The target is a lipocalin-like domain-containing protein from Pseudomonadota.

Target sequence: MVSSPWVGRWQGPEGTYLEITGGPGTYSVTVQNLDGPRSFNAKAGTDTLVFERDGVLETIHAGSGPETGMKWLADKRDCLIVKTGEGYCRD

Starting nanobody, numbered sequentially along the chain: QVQLVESGGGLVQAGGSLRLSCAASGSISELVYAGWYRQAPGKQREVVATSLSGSPPRYADSVKGRFTISRDNDKNTVDLQMNNLKPEDTADYYCRAVILLPTGPFGDYWGQGTQVTVSS

Predicted starting complex, target first:
Amino acid sequence: MVSSPWVGRWQGPEGTYLEITGGPGTYSVTVQNLDGPRSFNAKAGTDTLVFERDGVLETIHAGSGPETGMKWLADKRDCLIVKTGEGYCRD
Amino acid sequence: QVQLVESGGGLVQAGGSLRLSCAASGSISELVYAGWYRQAPGKQREVVATSLSGSPPRYADSVKGRFTISRDNDKNTVDLQMNNLKPEDTADYYCRAVILLPTGPFGDYWGQGTQVTVSS
């Protein structure tokens, strides 16, 4: 289950972050990027969270820094990835 | 083993109404997300209305106030009530669902589509 270990803040480049609170099963996802912090309701599956942002259903899955497609995160190992170019890591 | 079947499309005069229905069949733990999308000839598929569990429904600006998405979790159906239809609403309409399966993973499914034609 993806829920409890993902709770907390994950760091992206240049002050961006993804923060996950709540659970089990239903979470709040806060994404800080150029548009300021925005929060979304999210639902948990086995290996993902899903939330809706600007009419698009987004997924979050675990992966490595290289899998983010972001060179700023290429040395990281413990990351959450929304899509190529949008990832957030611990350590 | 989840299937989505749309129904309710057809030909209607401008100003009229249609109700589209999408039925999900198979082994389903929860219908987590449902959406109606449309694709007009020569255009890209666009989102029309969506329903994520625990959130208010969302609508494309072009259909706000005219279309209403609703669900029946007992029947695993999601409907789109379309009122005050305009010729620009003419499109193939597709149901999408993200479903929590009894084994615990999400499945992401699309229906085959139903055609809506709005005549002037």
């Amino acid at each position: 289950m993806v829920s409890s270990p993902w709770v907390g803040r994950w760091q992206g480049p240049e002050g961006t972050y993804l923060e996950i609170t709540g659970g089990p099963g239903t979470y709040s996802v806060t994404v800080q990027n150029l548009d300021g912090p925005r929060s979304f309701n999210a639902k948990a599956g086995t290996d993902t969270l899903v939330f809706e942002r600007d009419g698009v259903l987004e997924t979050i899955h675990a992966g490595s820094g290289p899998e983010t497609g972001m060179k700023w995160l290429a040395d990281k190992r413990d990351c959450l990835i929304v899509k190529t170019g949008e990832g957030y890591c611990r350590d | 083993q989840v299937q989505l079947v749309e129904s309710g499309g057809g030909l209607v005069q401008a100003g009229g109404s249609l109700r589209l229905s999408c039925a999900a069949s198979g082994s389903i733990s929860e219908l987590v997300y449902a959406g109606w999308y449309r694709q007009a000839p020569g255009k890209q598929r666009e989102v029309v209305a969506t329903s994520l569990s625990g959130s208010p429904p969302r609508y494309a600006d072009s259909v706000k106030g005219r279309f209403t998405i609703s669900r029946d979790n007992d029947k695993n159906t999601v409907d789109l009530q379309m009122n005050n239809l305009k010729p620009e609403d003419t499109a193939d309409y597709y149901c999408r669902a993200v479903i929590l399966l009894p084994t615990g993973p999400f499945g992401d499914y699309w229906g085959q589509g139903t055609q809506v034609t709005v005549s002037s």

All structures and outcomes here are computational predictions, judged at the binding interface, and none has been measured.

## Mutant 1: R58H

Problem: Binder R58, in CDR2, rests against target E52. Determine whether R58H is predicted to retain, exceed or fall short of the binding of the parent, meaning the best design so far.

Solution: It exceeds it. H58 lies against target G55 instead, and binder T50 stops packing on E52 but keeps its hydrogen bond to it. A shorter side chain may fit beside this target loop more easily than a long, flexible arginine. R58H is carried forward.

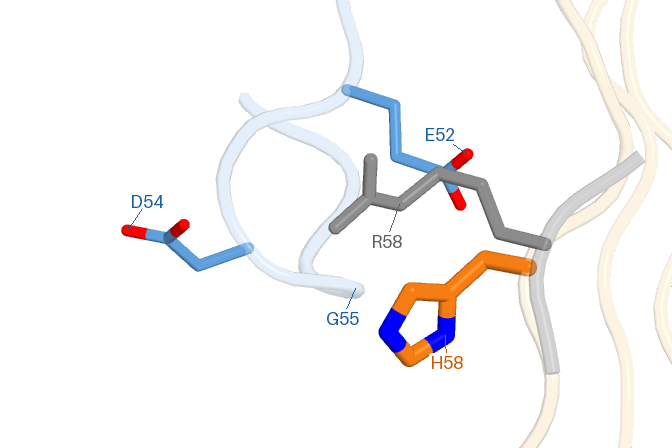
R58H near target E52, D54 and G55, with the old side chain in gray, the new one in orange and target residues in blue. Here and below, any dashes link polar atoms that lie close in one sampled model; the text counts only contacts that most of the models share.

## Mutant 2: L52F

Problem: Binder L52, in CDR2, touches target F51. Does L52F leave predicted binding better or worse than the parent's?

Solution: Better. F52 spreads across target N41, A42, K43, V50, F51, E52 and L57, and binder H58 now also reaches target D54. The flat aromatic ring probably covers a patch of strand surface that leucine leaves mostly unfilled. L52F joins R58H in the parent.

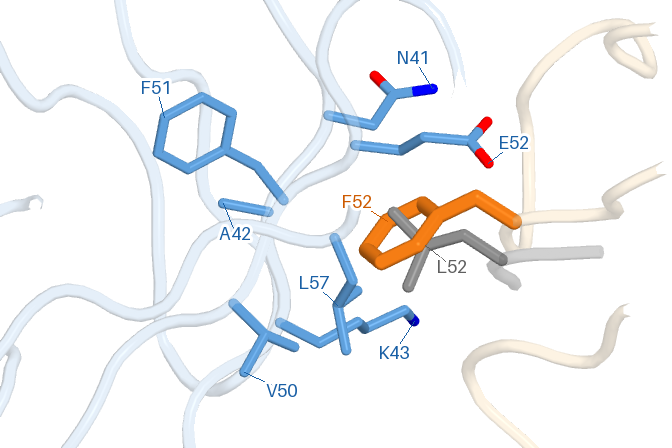
L52F among target N41, A42, K43, V50, F51, E52 and L57.

## Mutant 3: H58N

Problem: Binder H58 sits against target loop residues D54 and G55. Give a verdict on H58N: is the modelled binding tighter, looser or the same?

Solution: About the same. N58 keeps the G55 contact, gives up D54 and forms a hydrogen bond to target E52. The gain and loss may cancel, suggesting that either compact polar side chain suits this spot. The parent keeps H58.

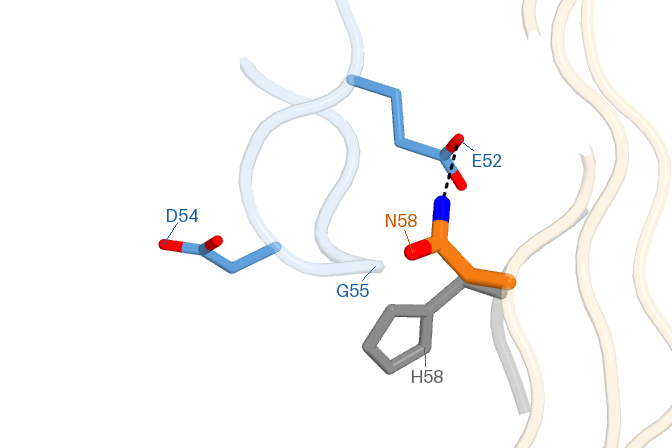
H58N beside target E52, D54 and G55.

## Mutant 4: F106L

Problem: Binder F106, in CDR3, covers target K43, A44, G45 and V50. Is F106L likely to harm binding?

Solution: No, it is likely neutral. L106 loses K43 but still meets A44, G45 and V50. Hydrophobic cover of this patch seems to matter more than an aromatic ring. The parent keeps F106.

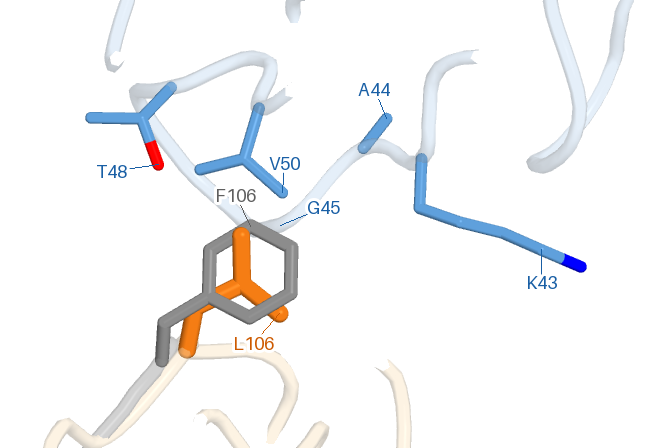
F106L near target K43, A44, G45 and V50.

## Mutant 5: S51N

Problem: Binder S51, in CDR2, only grazes target E52. Would S51N be expected to disrupt binding?

Solution: No, predicted binding looks undisturbed. N51 makes the same marginal contact, so swapping one small polar side chain for another probably changes little that the target meets. The parent keeps S51.

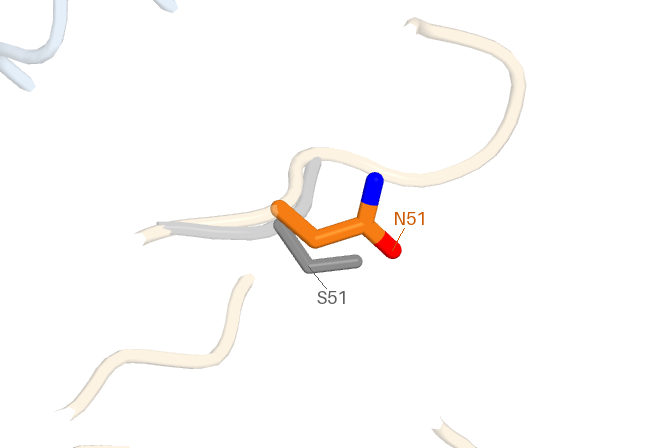
S51N, with no target residue close enough to be drawn.

## Mutant 6: G104L

Problem: Binder G104, in CDR3, hydrogen-bonds through its backbone to target T46, including a backbone-to-backbone bond. Could G104L boost predicted affinity?

Solution: No, it likely reduces it. L104 has no stable contact with the target, and the bonds from this position to T46 are gone. Glycine can adopt backbone angles that are difficult for other residues, and CDR3 may need that freedom to meet the target loop. The parent keeps G104.

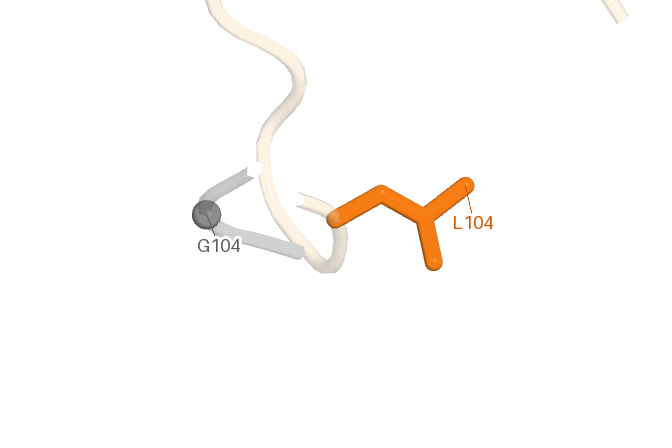
G104L, with the old binder laid onto the new pose and no target residue close enough to be drawn.

## Mutant 7: F52Y

Problem: Binder F52 lies across target N41 to K43, V50 to E52, and L57. Determine whether F52Y is predicted to retain, exceed or fall short of the parent's binding.

Solution: It falls far short. Y52 hydrogen-bonds to the backbone of target N41 and V50 and still touches N41, F51, E52 and L57, but it no longer packs against A42, K43 or V50. Binder G54 and S55 also lose their hydrogen bonds to N41. Making room for the hydroxyl probably shifts the ring and its loop, costing more than the new bonds return. The parent keeps F52.

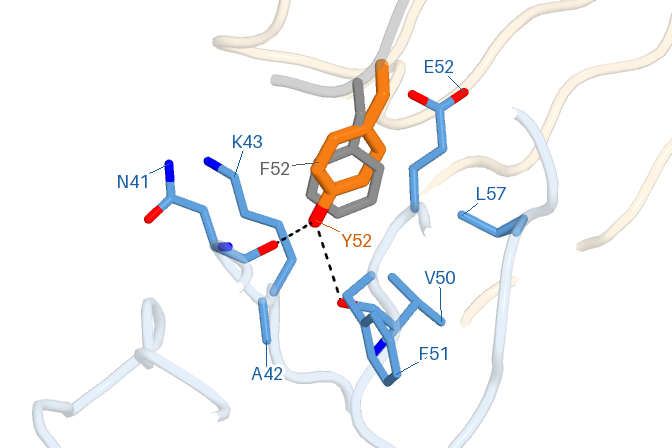
F52Y among target N41, A42, K43, V50, F51, E52 and L57.

## Mutant 8: E30W

Problem: Binder E30, in CDR1, lies against target K43 and forms a salt bridge with it. Does E30W leave predicted binding better or worse than the parent's?

Solution: Far worse. The mutant cannot be placed on the target with confidence, so its contacts are unknown. Tryptophan removes the charge that pairs with the lysine and adds considerable bulk, and either change could contribute. The parent keeps E30.

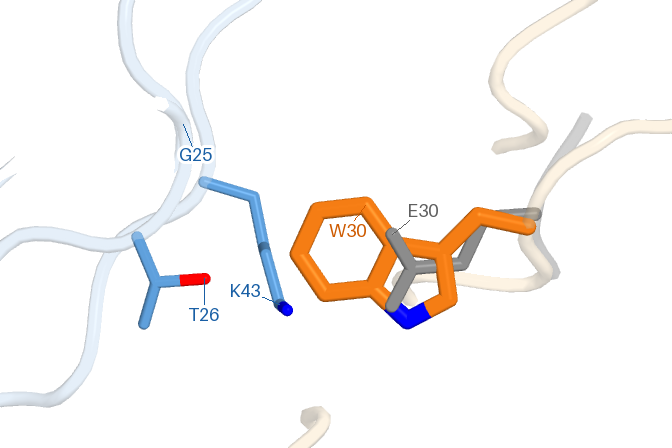
E30W near target G25, T26 and K43, with the mutant laid onto the parent's pose.

## Mutant 9: T50I

Problem: Binder T50, in CDR2, hydrogen-bonds to target E52. Give a verdict on T50I: is the modelled binding tighter, looser or the same?

Solution: Much looser. I50 touches target G55 but has no hydroxyl to offer E52. Binder F52 and S55 also lose their contacts with target N41. The threonine's bond probably both satisfies the glutamate and helps hold CDR2 in position, which a larger nonpolar side chain cannot do. The parent keeps T50.

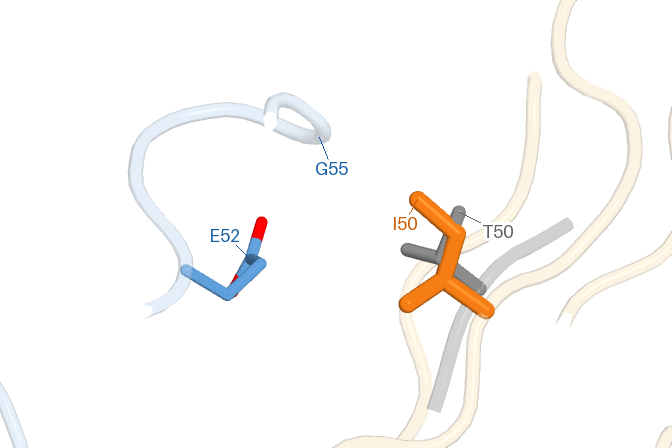
T50I beside target E52 and G55.

## Mutant 10: V32F

Problem: Binder V32, in CDR1, nestles against target K43. Is V32F likely to harm binding?

Solution: Yes, it is likely very harmful. No reliable bound arrangement emerges, so there are no contacts to explain the result. One possibility is that the space beside K43, which binder E30, F52 and F106 also touch, fits a valine but not a ring. The parent keeps V32.

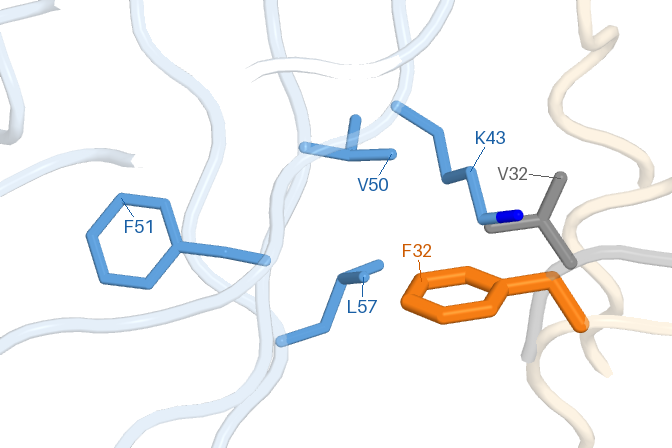
V32F near target K43, V50, F51 and L57.

## Mutant 11: E30T

Problem: Binder E30 pairs its negative charge with target K43 and rests against that side chain. Would E30T be expected to disrupt binding?

Solution: Yes, predicted binding is weakened. T30, short and uncharged, makes no lasting contact with the target. Since a small replacement loses ground as well as a bulky one, the salt bridge itself probably matters, while tryptophan's size may account for its heavier penalty. The parent keeps E30.

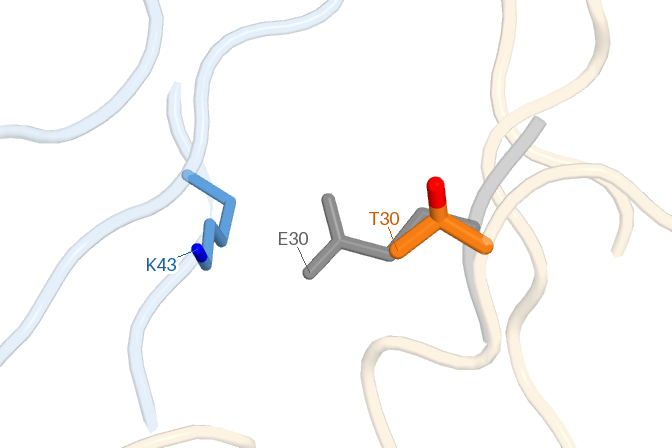
E30T beside target K43.

## Mutant 12: T103S

Problem: Binder T103, in CDR3, just brushes target T46. Could T103S boost predicted affinity?

Solution: No, binding likely stays level. S103 brushes T46 just as lightly, so the methyl group it lacks seems to contribute little at the edge of the interface. The parent keeps T103.

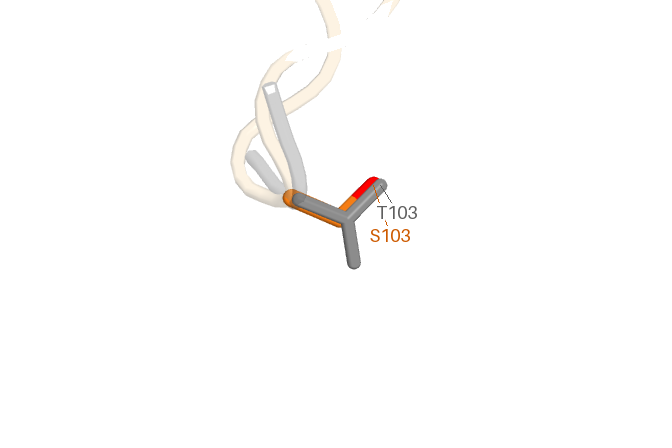
T103S, with no target residue near enough to be drawn.

## Mutant 13: V32D

Problem: Binder V32 makes a nonpolar contact with target K43. Determine whether V32D is predicted to retain, exceed or fall short of the parent's binding.

Solution: It falls far short, even though D32 keeps touching K43 and forms a salt bridge with it. CDR3 contacts change: binder L100 now meets target K43 and V50, and binder P102 gains a backbone hydrogen bond to T46, while G104 loses its backbone-to-backbone bond there. Binder F52 also loses target N41 and A42.

A charge in this crowded spot may be costly to bury and may unsettle the neighbouring loops. Together with V32F, this suggests that the position needs to be both small and nonpolar. The parent keeps V32.

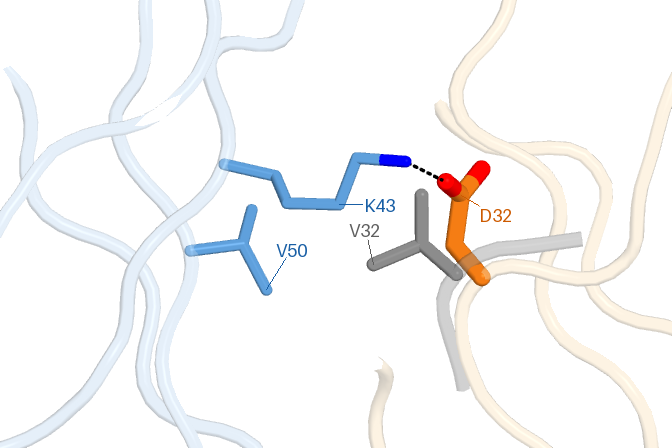
V32D near target K43 and V50.

## Mutant 14: F52M

Problem: The ring of binder F52 spans target N41, A42, K43, V50, F51, E52 and L57. Does F52M leave predicted binding better or worse than the parent's?

Solution: Worse. M52 reaches only K43, V50 and E52, and binder S55 loses its hydrogen bond to target N41. Methionine is hydrophobic but, like the original leucine, probably lacks the broad, flat face needed to cover the patch. The parent keeps F52.

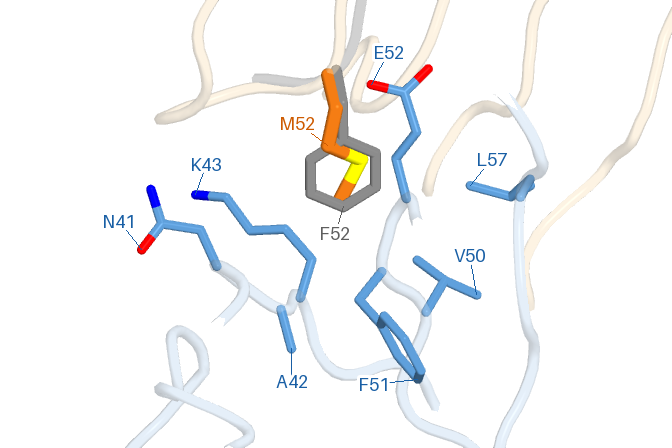
F52M among target N41, A42, K43, V50, F51, E52 and L57.

## Mutant 15: F52W

Problem: Binder F52 sits on the target strands carrying N41 to K43, V50 to E52, and L57. Give a verdict on F52W: is the modelled binding tighter, looser or the same?

Solution: Much looser. The prediction finds no trustworthy placement, so the reason cannot be read from contacts. Taken with tyrosine, the result suggests that the site has little room for anything larger than phenylalanine. The parent keeps F52.

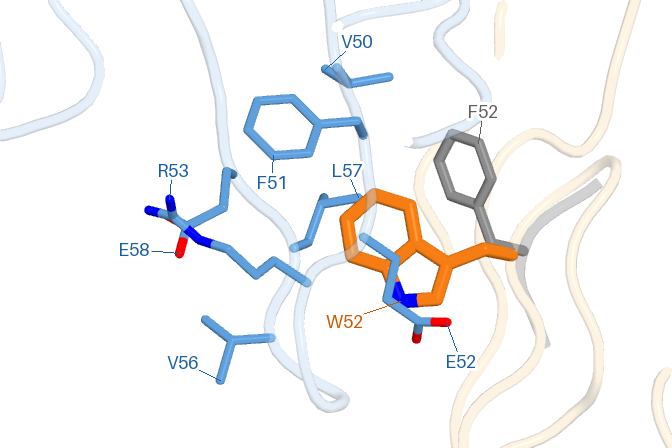
F52W near target V50, F51, E52 and L57, with the mutant laid onto the parent's pose.

## Mutant 16: Y33F

Problem: Binder Y33, in CDR1, leans on target L57. Is Y33F likely to harm binding?

Solution: No, it is likely beneficial. F33 keeps L57 and also packs against target E52. The tyrosine hydroxyl has no hydrogen-bond partner on the target, so removing it may let the ring settle closer without burying an unpaired polar group. Y33F is carried forward.

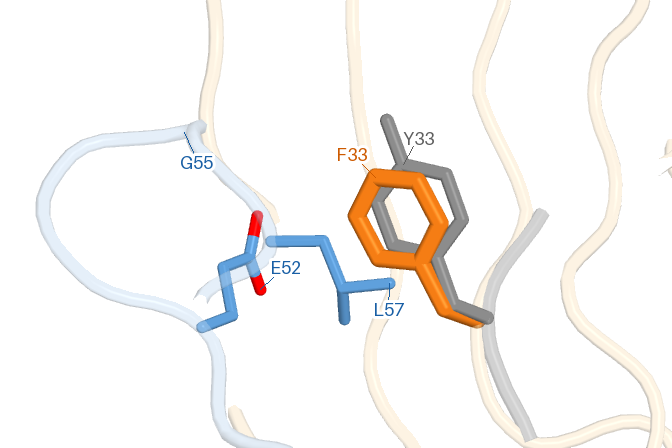
Y33F near target E52, G55 and L57.

## What the target asks of a binder

The best design combines R58H, L52F and Y33F. It is predicted to bind far better than the starting nanobody, and its interface is modelled with confidence.

Final sequence: QVQLVESGGGLVQAGGSLRLSCAASGSISELVFAGWYRQAPGKQREVVATSFSGSPPHYADSVKGRFTISRDNDKNTVDLQMNNLKPEDTADYYCRAVILLPTGPFGDYWGQGTQVTVSS

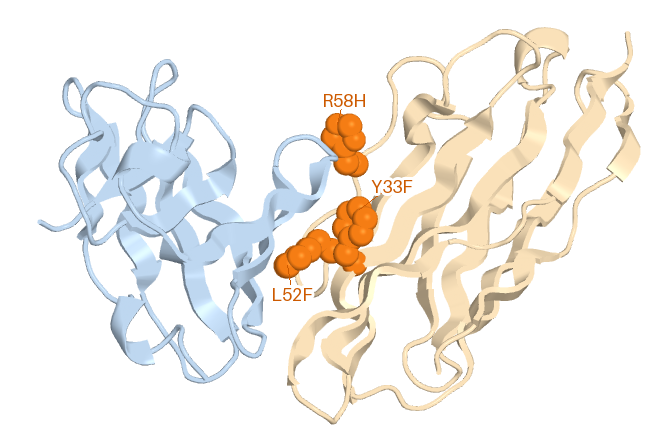
The final complex, with the target in pale blue, the binder in pale orange and the side chains that differ from the start as orange spheres.

The predictions favor close nonpolar packing on the target's strands. Binder position 52 does best with phenylalanine, covering the surface around target K43, V50 and F51. Binder F33 and V98 meet target L57, a small nonpolar V32 fits beside target K43, and either phenylalanine or leucine at binder position 106 covers target A44, G45 and V50.

Around that packing, they favor specific polar partners: binder E30 for target K43, the hydroxyl of binder T50 for target E52, binder G54 and S55 for target N41, and the backbone of binder G104 for target T46. A compact polar residue, histidine or asparagine, suits binder position 58 beside target G55. Binder positions 51 and 103 tolerate the conservative edits tried.

The predictions disfavor aliphatic or oversized side chains at binder position 52, bulk or negative charge at 32, loss of the acid at 30 or the hydroxyl at 50, and leucine in place of glycine at 104. A new hydrogen bond or salt bridge is not expected to help when it comes at the cost of the packing and bonds already in place.